Biochemist: The target is the addiction module antidote protein HigA from Corynebacterium: MPAADHPVPRHPGRILLEDYLIPMRLSQYDAAKRLYAPESTVNGMVAGTEKLTWSLAKRMSAVFGKTPKFWMESQRAWDKWQLEQSGDLPAV

The starting minibinder is: SNDDNPLYRYLKKIYRYLKRYMGGDRRARRVRRKLRRVLRRSRRTGRPITESEADEALQFLDRQIPGFDSILASPDFLAVPEDDDDDDLD

Backbone model:
Amino acid sequence: MPAADHPVPRHPGRILLEDYLIPMRLSQYDAAKRLYAPESTVNGMVAGTEKLTWSLAKRMSAVFGKTPKFWMESQRAWDKWQLEQSGDLPAV
Amino acid sequence: SNDDNPLYRYLKKIYRYLKRYMGGDRRARRVRRKLRRVLRRSRRTGRPITESEADEALQFLDRQIPGFDSILASPDFLAVPEDDDDDDLD
């Protein structure tokens, strides 16, 4: 049943926060500087409200690793899950 | 200033790389022309470059120079100066 560990994909911004920023003790401001991004972009990524572009995925890959495809696929998996939730469960 | 227009710094770094390492390449010249327009407009208007504008420019770059992504993590690109000089971008 719900292995909470796998059925719910993470938004790429949550992956960034949990797997990189927190363990590296980097603030969202520091991440934004390394990514050549406005801090508001990183804040939105972490909150799950910012859409990942290929440009940002490339910068995330260059700074933190993985591939640009990995980051973009994380976004697509999140979008698919969100859509499935809205189709399975009506808005409250 | 420098933190309020970070995509300007990024696209300028790409522009400088192309000029330094691919100055004679026709495809790189086309990319530099597009980057120059985006950079100059941002400077003239004082408006920061948006993610959408950067994304469009980098998609154009990808079409002109397939495989450029590997350069973005390379030592040569990382070493490109990020000083405040405007380079005139011409």

Structural biologist: Every structure and effect on binding here comes from a prediction model, so each is presumably a fair guess, but none is a measurement.

Biochemist: The first candidate is D3P/L58R. The binder's D3, in a loop, hydrogen-bonds to target Y29, and its L58, in helix 3, rests against target S55. What happens?

Structural biologist: It is a poorer predicted binder, so the starting design remains the current lead. P3 has no lasting contact, while R58 lies against target S55 and K58. The lost hydrogen bond or repulsion between arginine and lysine could be responsible.

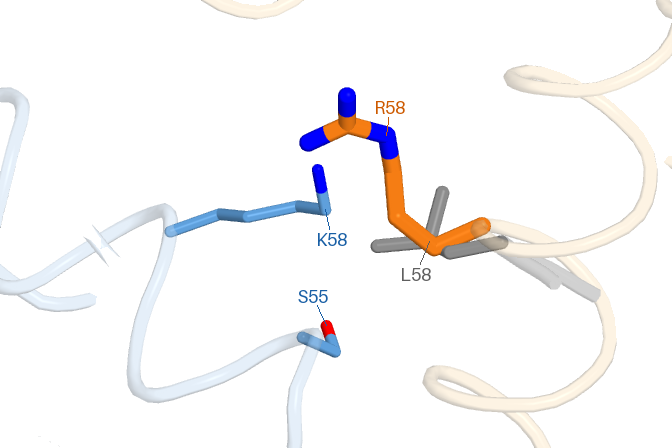
L58R beside target S55 and K58, with the old side chain gray, the new one orange and target residues blue. Dashes in these pictures mark polar contacts in a single prediction; the text follows the consensus of the predictions, so the two can differ.

Biochemist: What about R9M/D55Y? Binder R9, in helix 1, touches target Y36. Binder D55, in helix 3, touches target T53 and hydrogen-bonds to the backbone of W54 and S55.

Structural biologist: That is a large predicted loss. M9 still meets Y36, but Y55 merely leans on W54. Binder E51 gains a hydrogen bond to S55, while binder D69 and L72 stop packing against target K58. Losing the backbone bonds is the likely problem: a carboxylate suits exposed NH groups at the start of a helix.

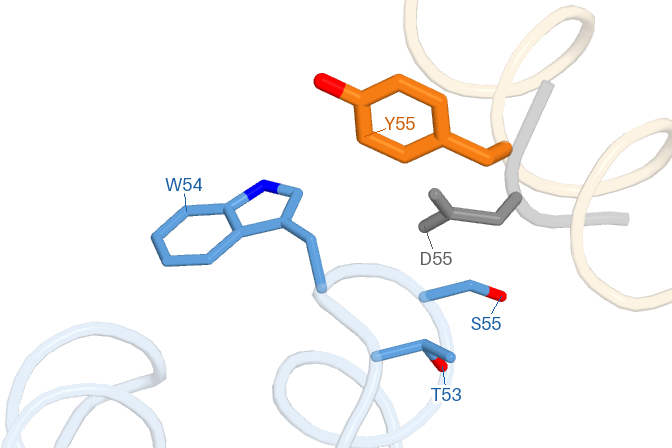
D55Y with target T53, W54 and S55.

Biochemist: And P6K/E51D/A54Q/D62Q? Binder P6 sits against target Y36, A37 and P38, and binder A54 grazes target S55. Binder E51 and D62 form salt bridges with target R59 and K58, respectively.

Structural biologist: It comes out far behind in the prediction, with no reliable placement on the target. Replacing the compact proline or neutralizing D62 could matter, but the changes cannot be separated.

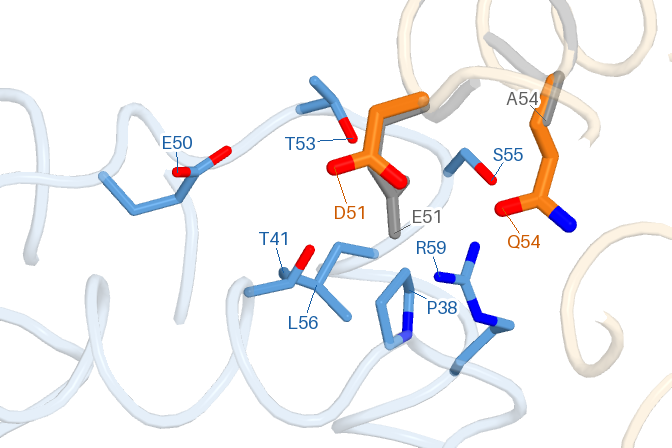
E51D and A54Q laid onto the earlier pose, near target T53, S55 and R59.

Biochemist: How does L58Q/L78A fare? Binder L58 touches target S55, while L78, in helix 5, has no persistent target contact.

Structural biologist: Predicted affinity increases, and this becomes the current lead. Q58 reaches both S55 and K58 of the target, and A78 stays off the interface. A neutral, polar side chain may suit those neighbors, although an indirect contribution from L78A is possible.

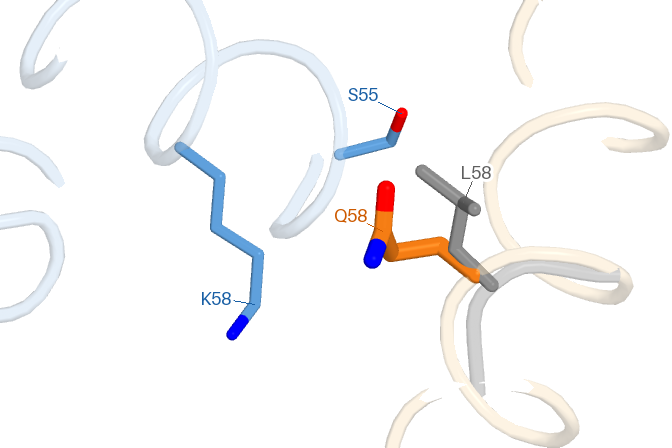
L58Q with target S55 and K58.

Biochemist: Next is P6V/E51Q/Q58E/D69T. In the current lead, P6 touches target Y36, A37 and P38, and E51 bonds to target T53 and R59. Binder Q58 meets target S55 and K58, and D69, in helix 4, forms a salt bridge with that lysine.

Structural biologist: The modelled interaction gets much weaker. V6 keeps the proline's contacts and E58 adds a hydrogen bond to S55, but Q51 and T69 only brush the target. Both salt bridges disappear, as do binder D55's backbone bonds, which together probably outweigh the new bond.

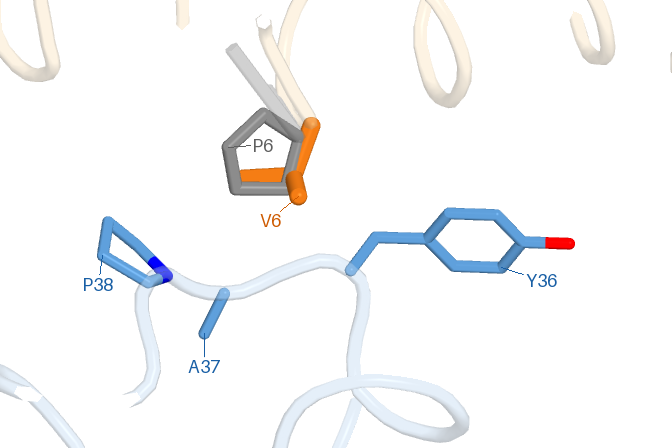
P6V with target Y36, A37 and P38.

Biochemist: What does Q58F/D69T do? Again, binder Q58 lies against target S55 and K58, and binder D69 pairs with K58.

Structural biologist: It comes out behind in the prediction. F58 keeps the same neighbors. T69 still touches the lysine but cannot form a salt bridge, and binder E51 loses its hydrogen bond to target T53. The missing charge is a plausible cause, though phenylalanine's effect is not isolated.

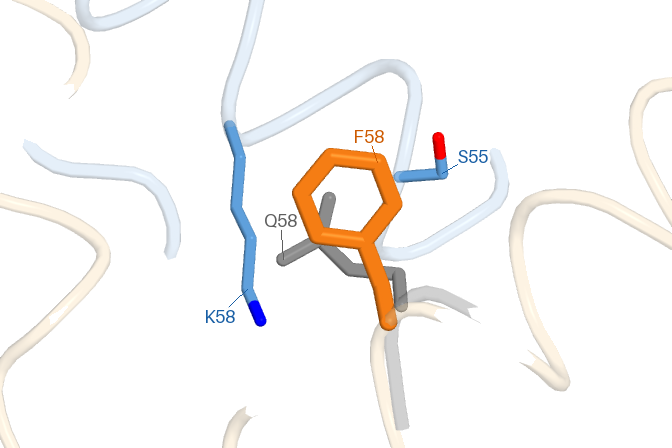
Q58F with target S55 and K58.

Biochemist: Consider Y10E/K13Y/E51R/D55G. In binder helix 1, Y10 contacts target Y36 and R59, and K13 skims Y36. Binder E51 bonds to target T53 and R59, and D55 holds the backbone of target W54 and S55.

Structural biologist: Predicted affinity decreases sharply, and no trustworthy complex emerges. Glycine has no side chain to make those backbone bonds, position 10 loses its ring, and arginine at 51 would face the target's arginine. Any of these could contribute.

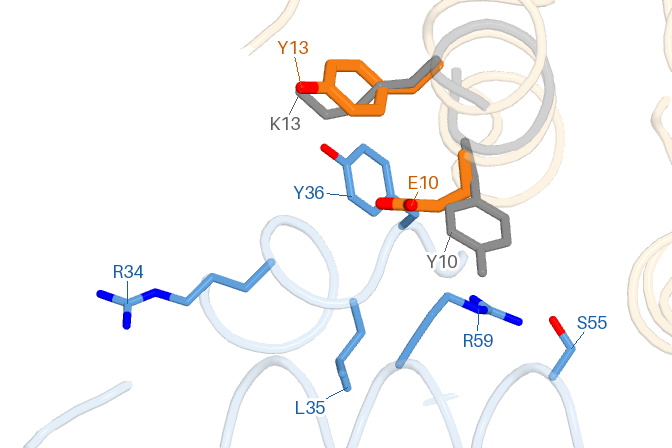
Y10E and K13Y laid onto the earlier pose, near target Y36 and R59.

Biochemist: What about Y10L/E82L? Binder Y10 touches target Y36 and R59, while E82, in a binder loop, rests against Y36 and hydrogen-bonds to it.

Structural biologist: This is a much poorer predicted binder. L10 keeps both neighbors, but L82 drops out of contact. Binder Q58 trades its contact with target K58 for a hydrogen bond to S55. The surface around Y36 may need polar and aromatic partners that leucine cannot imitate.

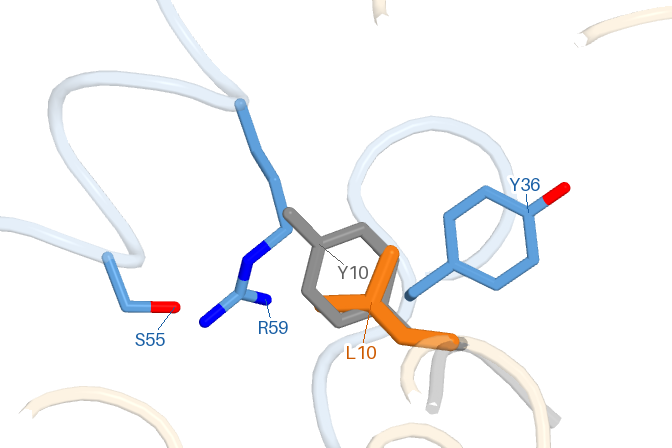
Y10L with target Y36, S55 and R59.

Biochemist: And P6Y/Y10I? Binder P6 nestles against target Y36, A37 and P38, with Y10 meeting Y36 and R59.

Structural biologist: The predicted loss is large, and the binder's position becomes uncertain. Tyrosine may be too bulky for the proline's place against the target loop, and isoleucine lacks the flat ring that can lie along an arginine.

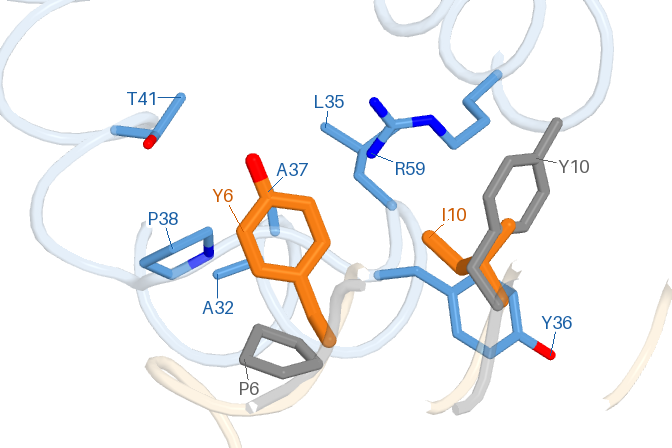
P6Y and Y10I laid onto the earlier pose, near target Y36, A37, P38 and R59.

Biochemist: How about D3Y/D55V? In the current lead, D3 forms a salt bridge with target K33, and D55 touches target T53 and bonds to the W54 and S55 backbone.

Structural biologist: It falls far behind in the prediction, without a dependable binding arrangement. Valine's side chain cannot accept hydrogen bonds, so I suspect position 55, but losing the K33 pairing may also count.

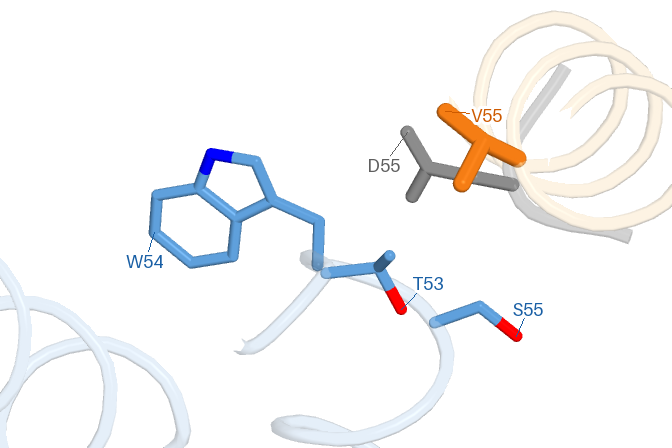
D55V laid onto the earlier pose, with target T53, W54 and S55.

Biochemist: Take P6A/E51P/D69N/L72I. Binder P6 touches target Y36, A37 and P38, and E51 bonds to target T53 and R59. In binder helix 4, D69 pairs with target K58, and L72 touches target K58 and A62.

Structural biologist: The modelled interaction weakens greatly. A6 loses Y36, P51 loses steady contact, and N69 exchanges the salt bridge for a bond to K58's backbone. I72, K13 and F77 of the binder settle against Y36, and D3 against P38, but R9's contact and E82's hydrogen bond with Y36 vanish. The new packing apparently cannot replace the lost polar interactions, and proline may also strain helix 3.

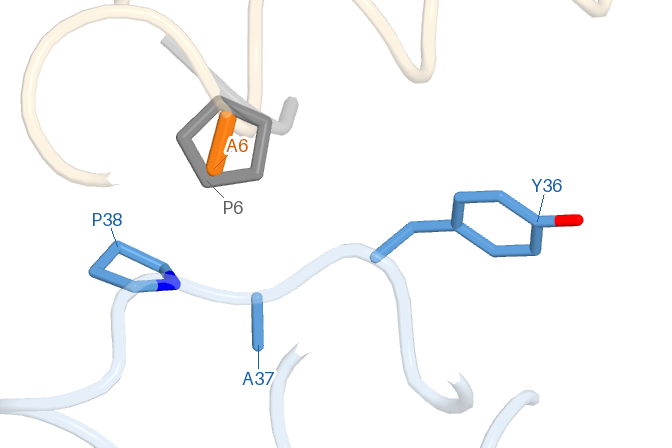
P6A with target Y36, A37 and P38.

Biochemist: What happens with R9F/Y10I/D55N/Q58T? Binder R9 and Y10 touch target Y36, and Y10 also meets target R59. Binder D55 bonds to the target's W54 and S55 backbone, and Q58 touches target S55 and K58.

Structural biologist: Predicted affinity drops steeply, and the model cannot place the binder with confidence. Asparagine resembles aspartate in shape but lacks its charge, which may matter at that backbone site. The Y36 partners change too, so the cause stays open.

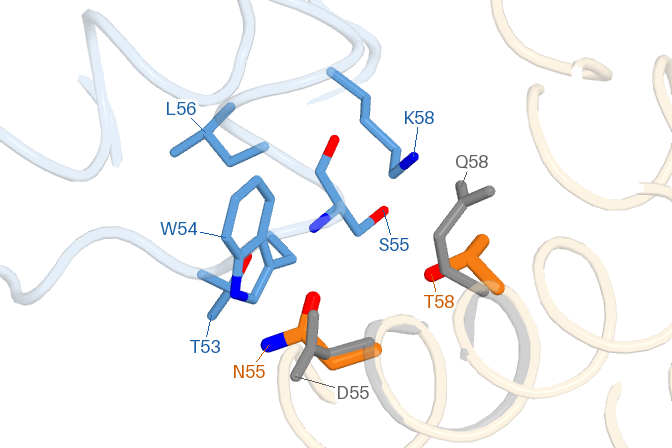
D55N and Q58T laid onto the earlier pose, near target T53, W54, S55 and K58.

Biochemist: And E51D/Q58F/Q59R/L61I, all in binder helix 3? E51 bonds to target T53 and R59, and Q58 touches target S55 and K58. Q59 and L61 make no regular target contact.

Structural biologist: It is a better predicted binder and becomes the current lead. The binder's new R59 lies against target W54, F58 keeps glutamine's neighbors, and I61 stays clear. Binder D55 trades its T53 contact for packing against W54 and an extra hydrogen bond to S55. D51 touches T53, but loses the salt bridge and sits near the similarly negative target E50. A closer fit around W54 may outweigh that, since arginine stacks well on tryptophan, but no single change can take the credit.

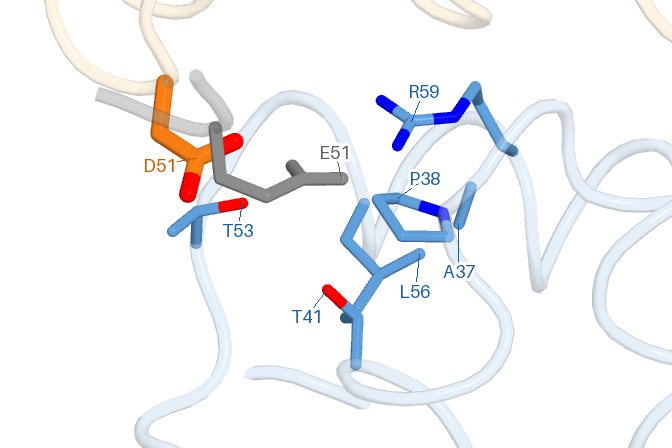
E51D with target T53, L56 and R59.

Biochemist: Next is Y10D/A54N/D55N/D69E. Binder Y10 meets target Y36 and R59, and A54 lightly touches target S55. Binder D55 bonds to target W54 and S55, and D69 pairs with target K58.

Structural biologist: That gives a large predicted loss, with the binder docked differently. D10 retains only Y36, N54 meets target P38, and N55 has no stable contact. E69 keeps the salt bridge and also touches target R59 and A62. Losing the D55 anchor or the Y10 ring may let the binder shift.

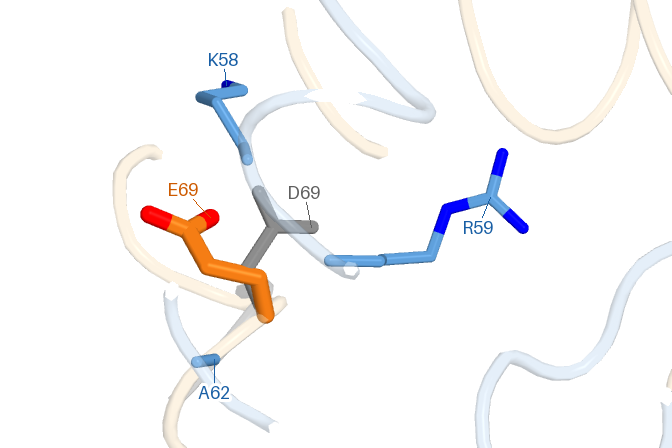
D69E with target K58, R59 and A62, with the old binder laid onto the new pose.

Biochemist: What about K13V/D51S/D55Q/D62Y? Binder K13 grazes target Y36, D51 touches target T53 near E50, and D55 bonds to target W54 and S55. Binder D62 hydrogen-bonds to W54 and pairs with target K58.

Structural biologist: It is a far poorer predicted binder, with no convincing docking. Serine would ease any repulsion from E50, but removing the carboxylates at 55 and 62 probably costs much more.

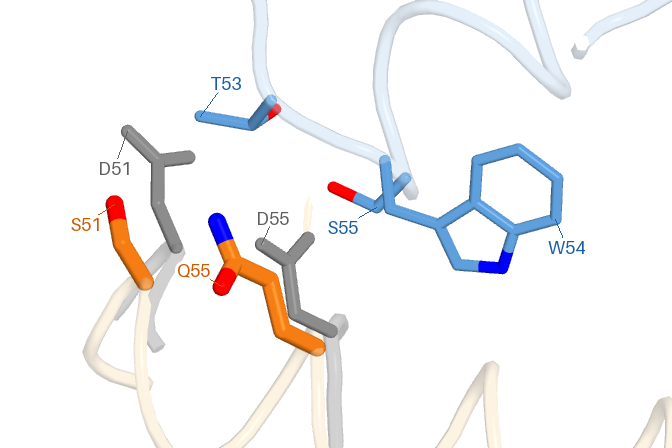
D55Q and D51S laid onto the earlier pose, with target T53, W54 and S55.

Biochemist: And K13F/D62H? Binder K13 just reaches target Y36, while D62 bonds to target W54 and K58.

Structural biologist: The modelled interaction gets much weaker, and the binder has no well-defined position. Histidine lacks the negative charge that complements K58, a likely cause, although phenylalanine could also crowd Y36.

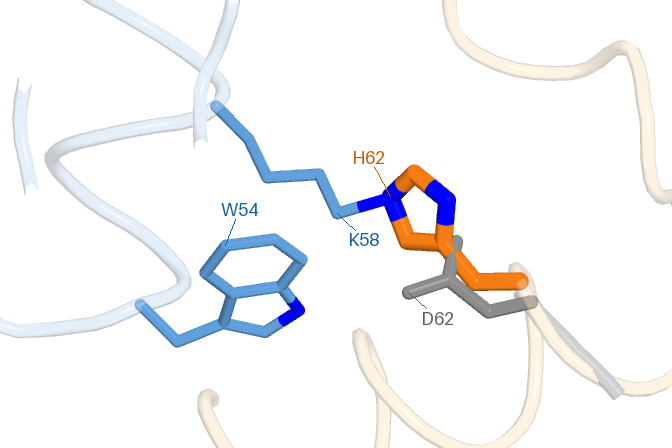
D62H laid onto the earlier pose, with target W54 and K58.

Biochemist: Which design is best overall?

Structural biologist: The current lead, carrying E51D/L58F/Q59R/L61I/L78A relative to the start. It is a far better predicted binder than the starting design, with a confidently modelled interface: SNDDNPLYRYLKKIYRYLKRYMGGDRRARRVRRKLRRVLRRSRRTGRPITDSEADEAFRFIDRQIPGFDSILASPDFAAVPEDDDDDDLD

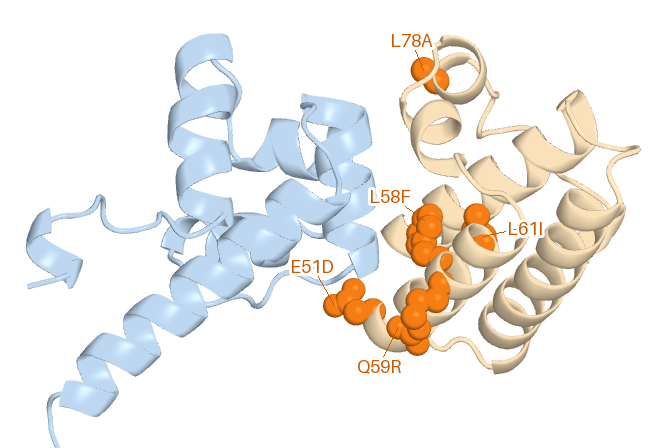
The whole final complex, with the target pale blue, the binder pale orange and side chains that differ from the start as orange spheres.

Biochemist: So what does this target want from a binder?

Structural biologist: The predictions favor acidic side chains along the target helix bearing W54, S55 and K58. Binder D55 holds the backbone at its start, D62 links W54 and K58, and D69 also pairs with K58. Around target Y36, they favor compact P6, aromatic Y10, R9 alongside and E82 as a hydrogen-bond partner.

There is more latitude at binder 58, where glutamine and phenylalanine each appear in a predicted gain. Aspartate at 51 is tolerated in the final combination, alongside arginine at binder 59 against target W54.

The predictions argue against replacing D55 or Y10, removing the charge at 62 or 69, or putting a positive residue at 58 beside the target's lysine. Every candidate combines changes, so these preferences are inferences, best supported at 55 and 10.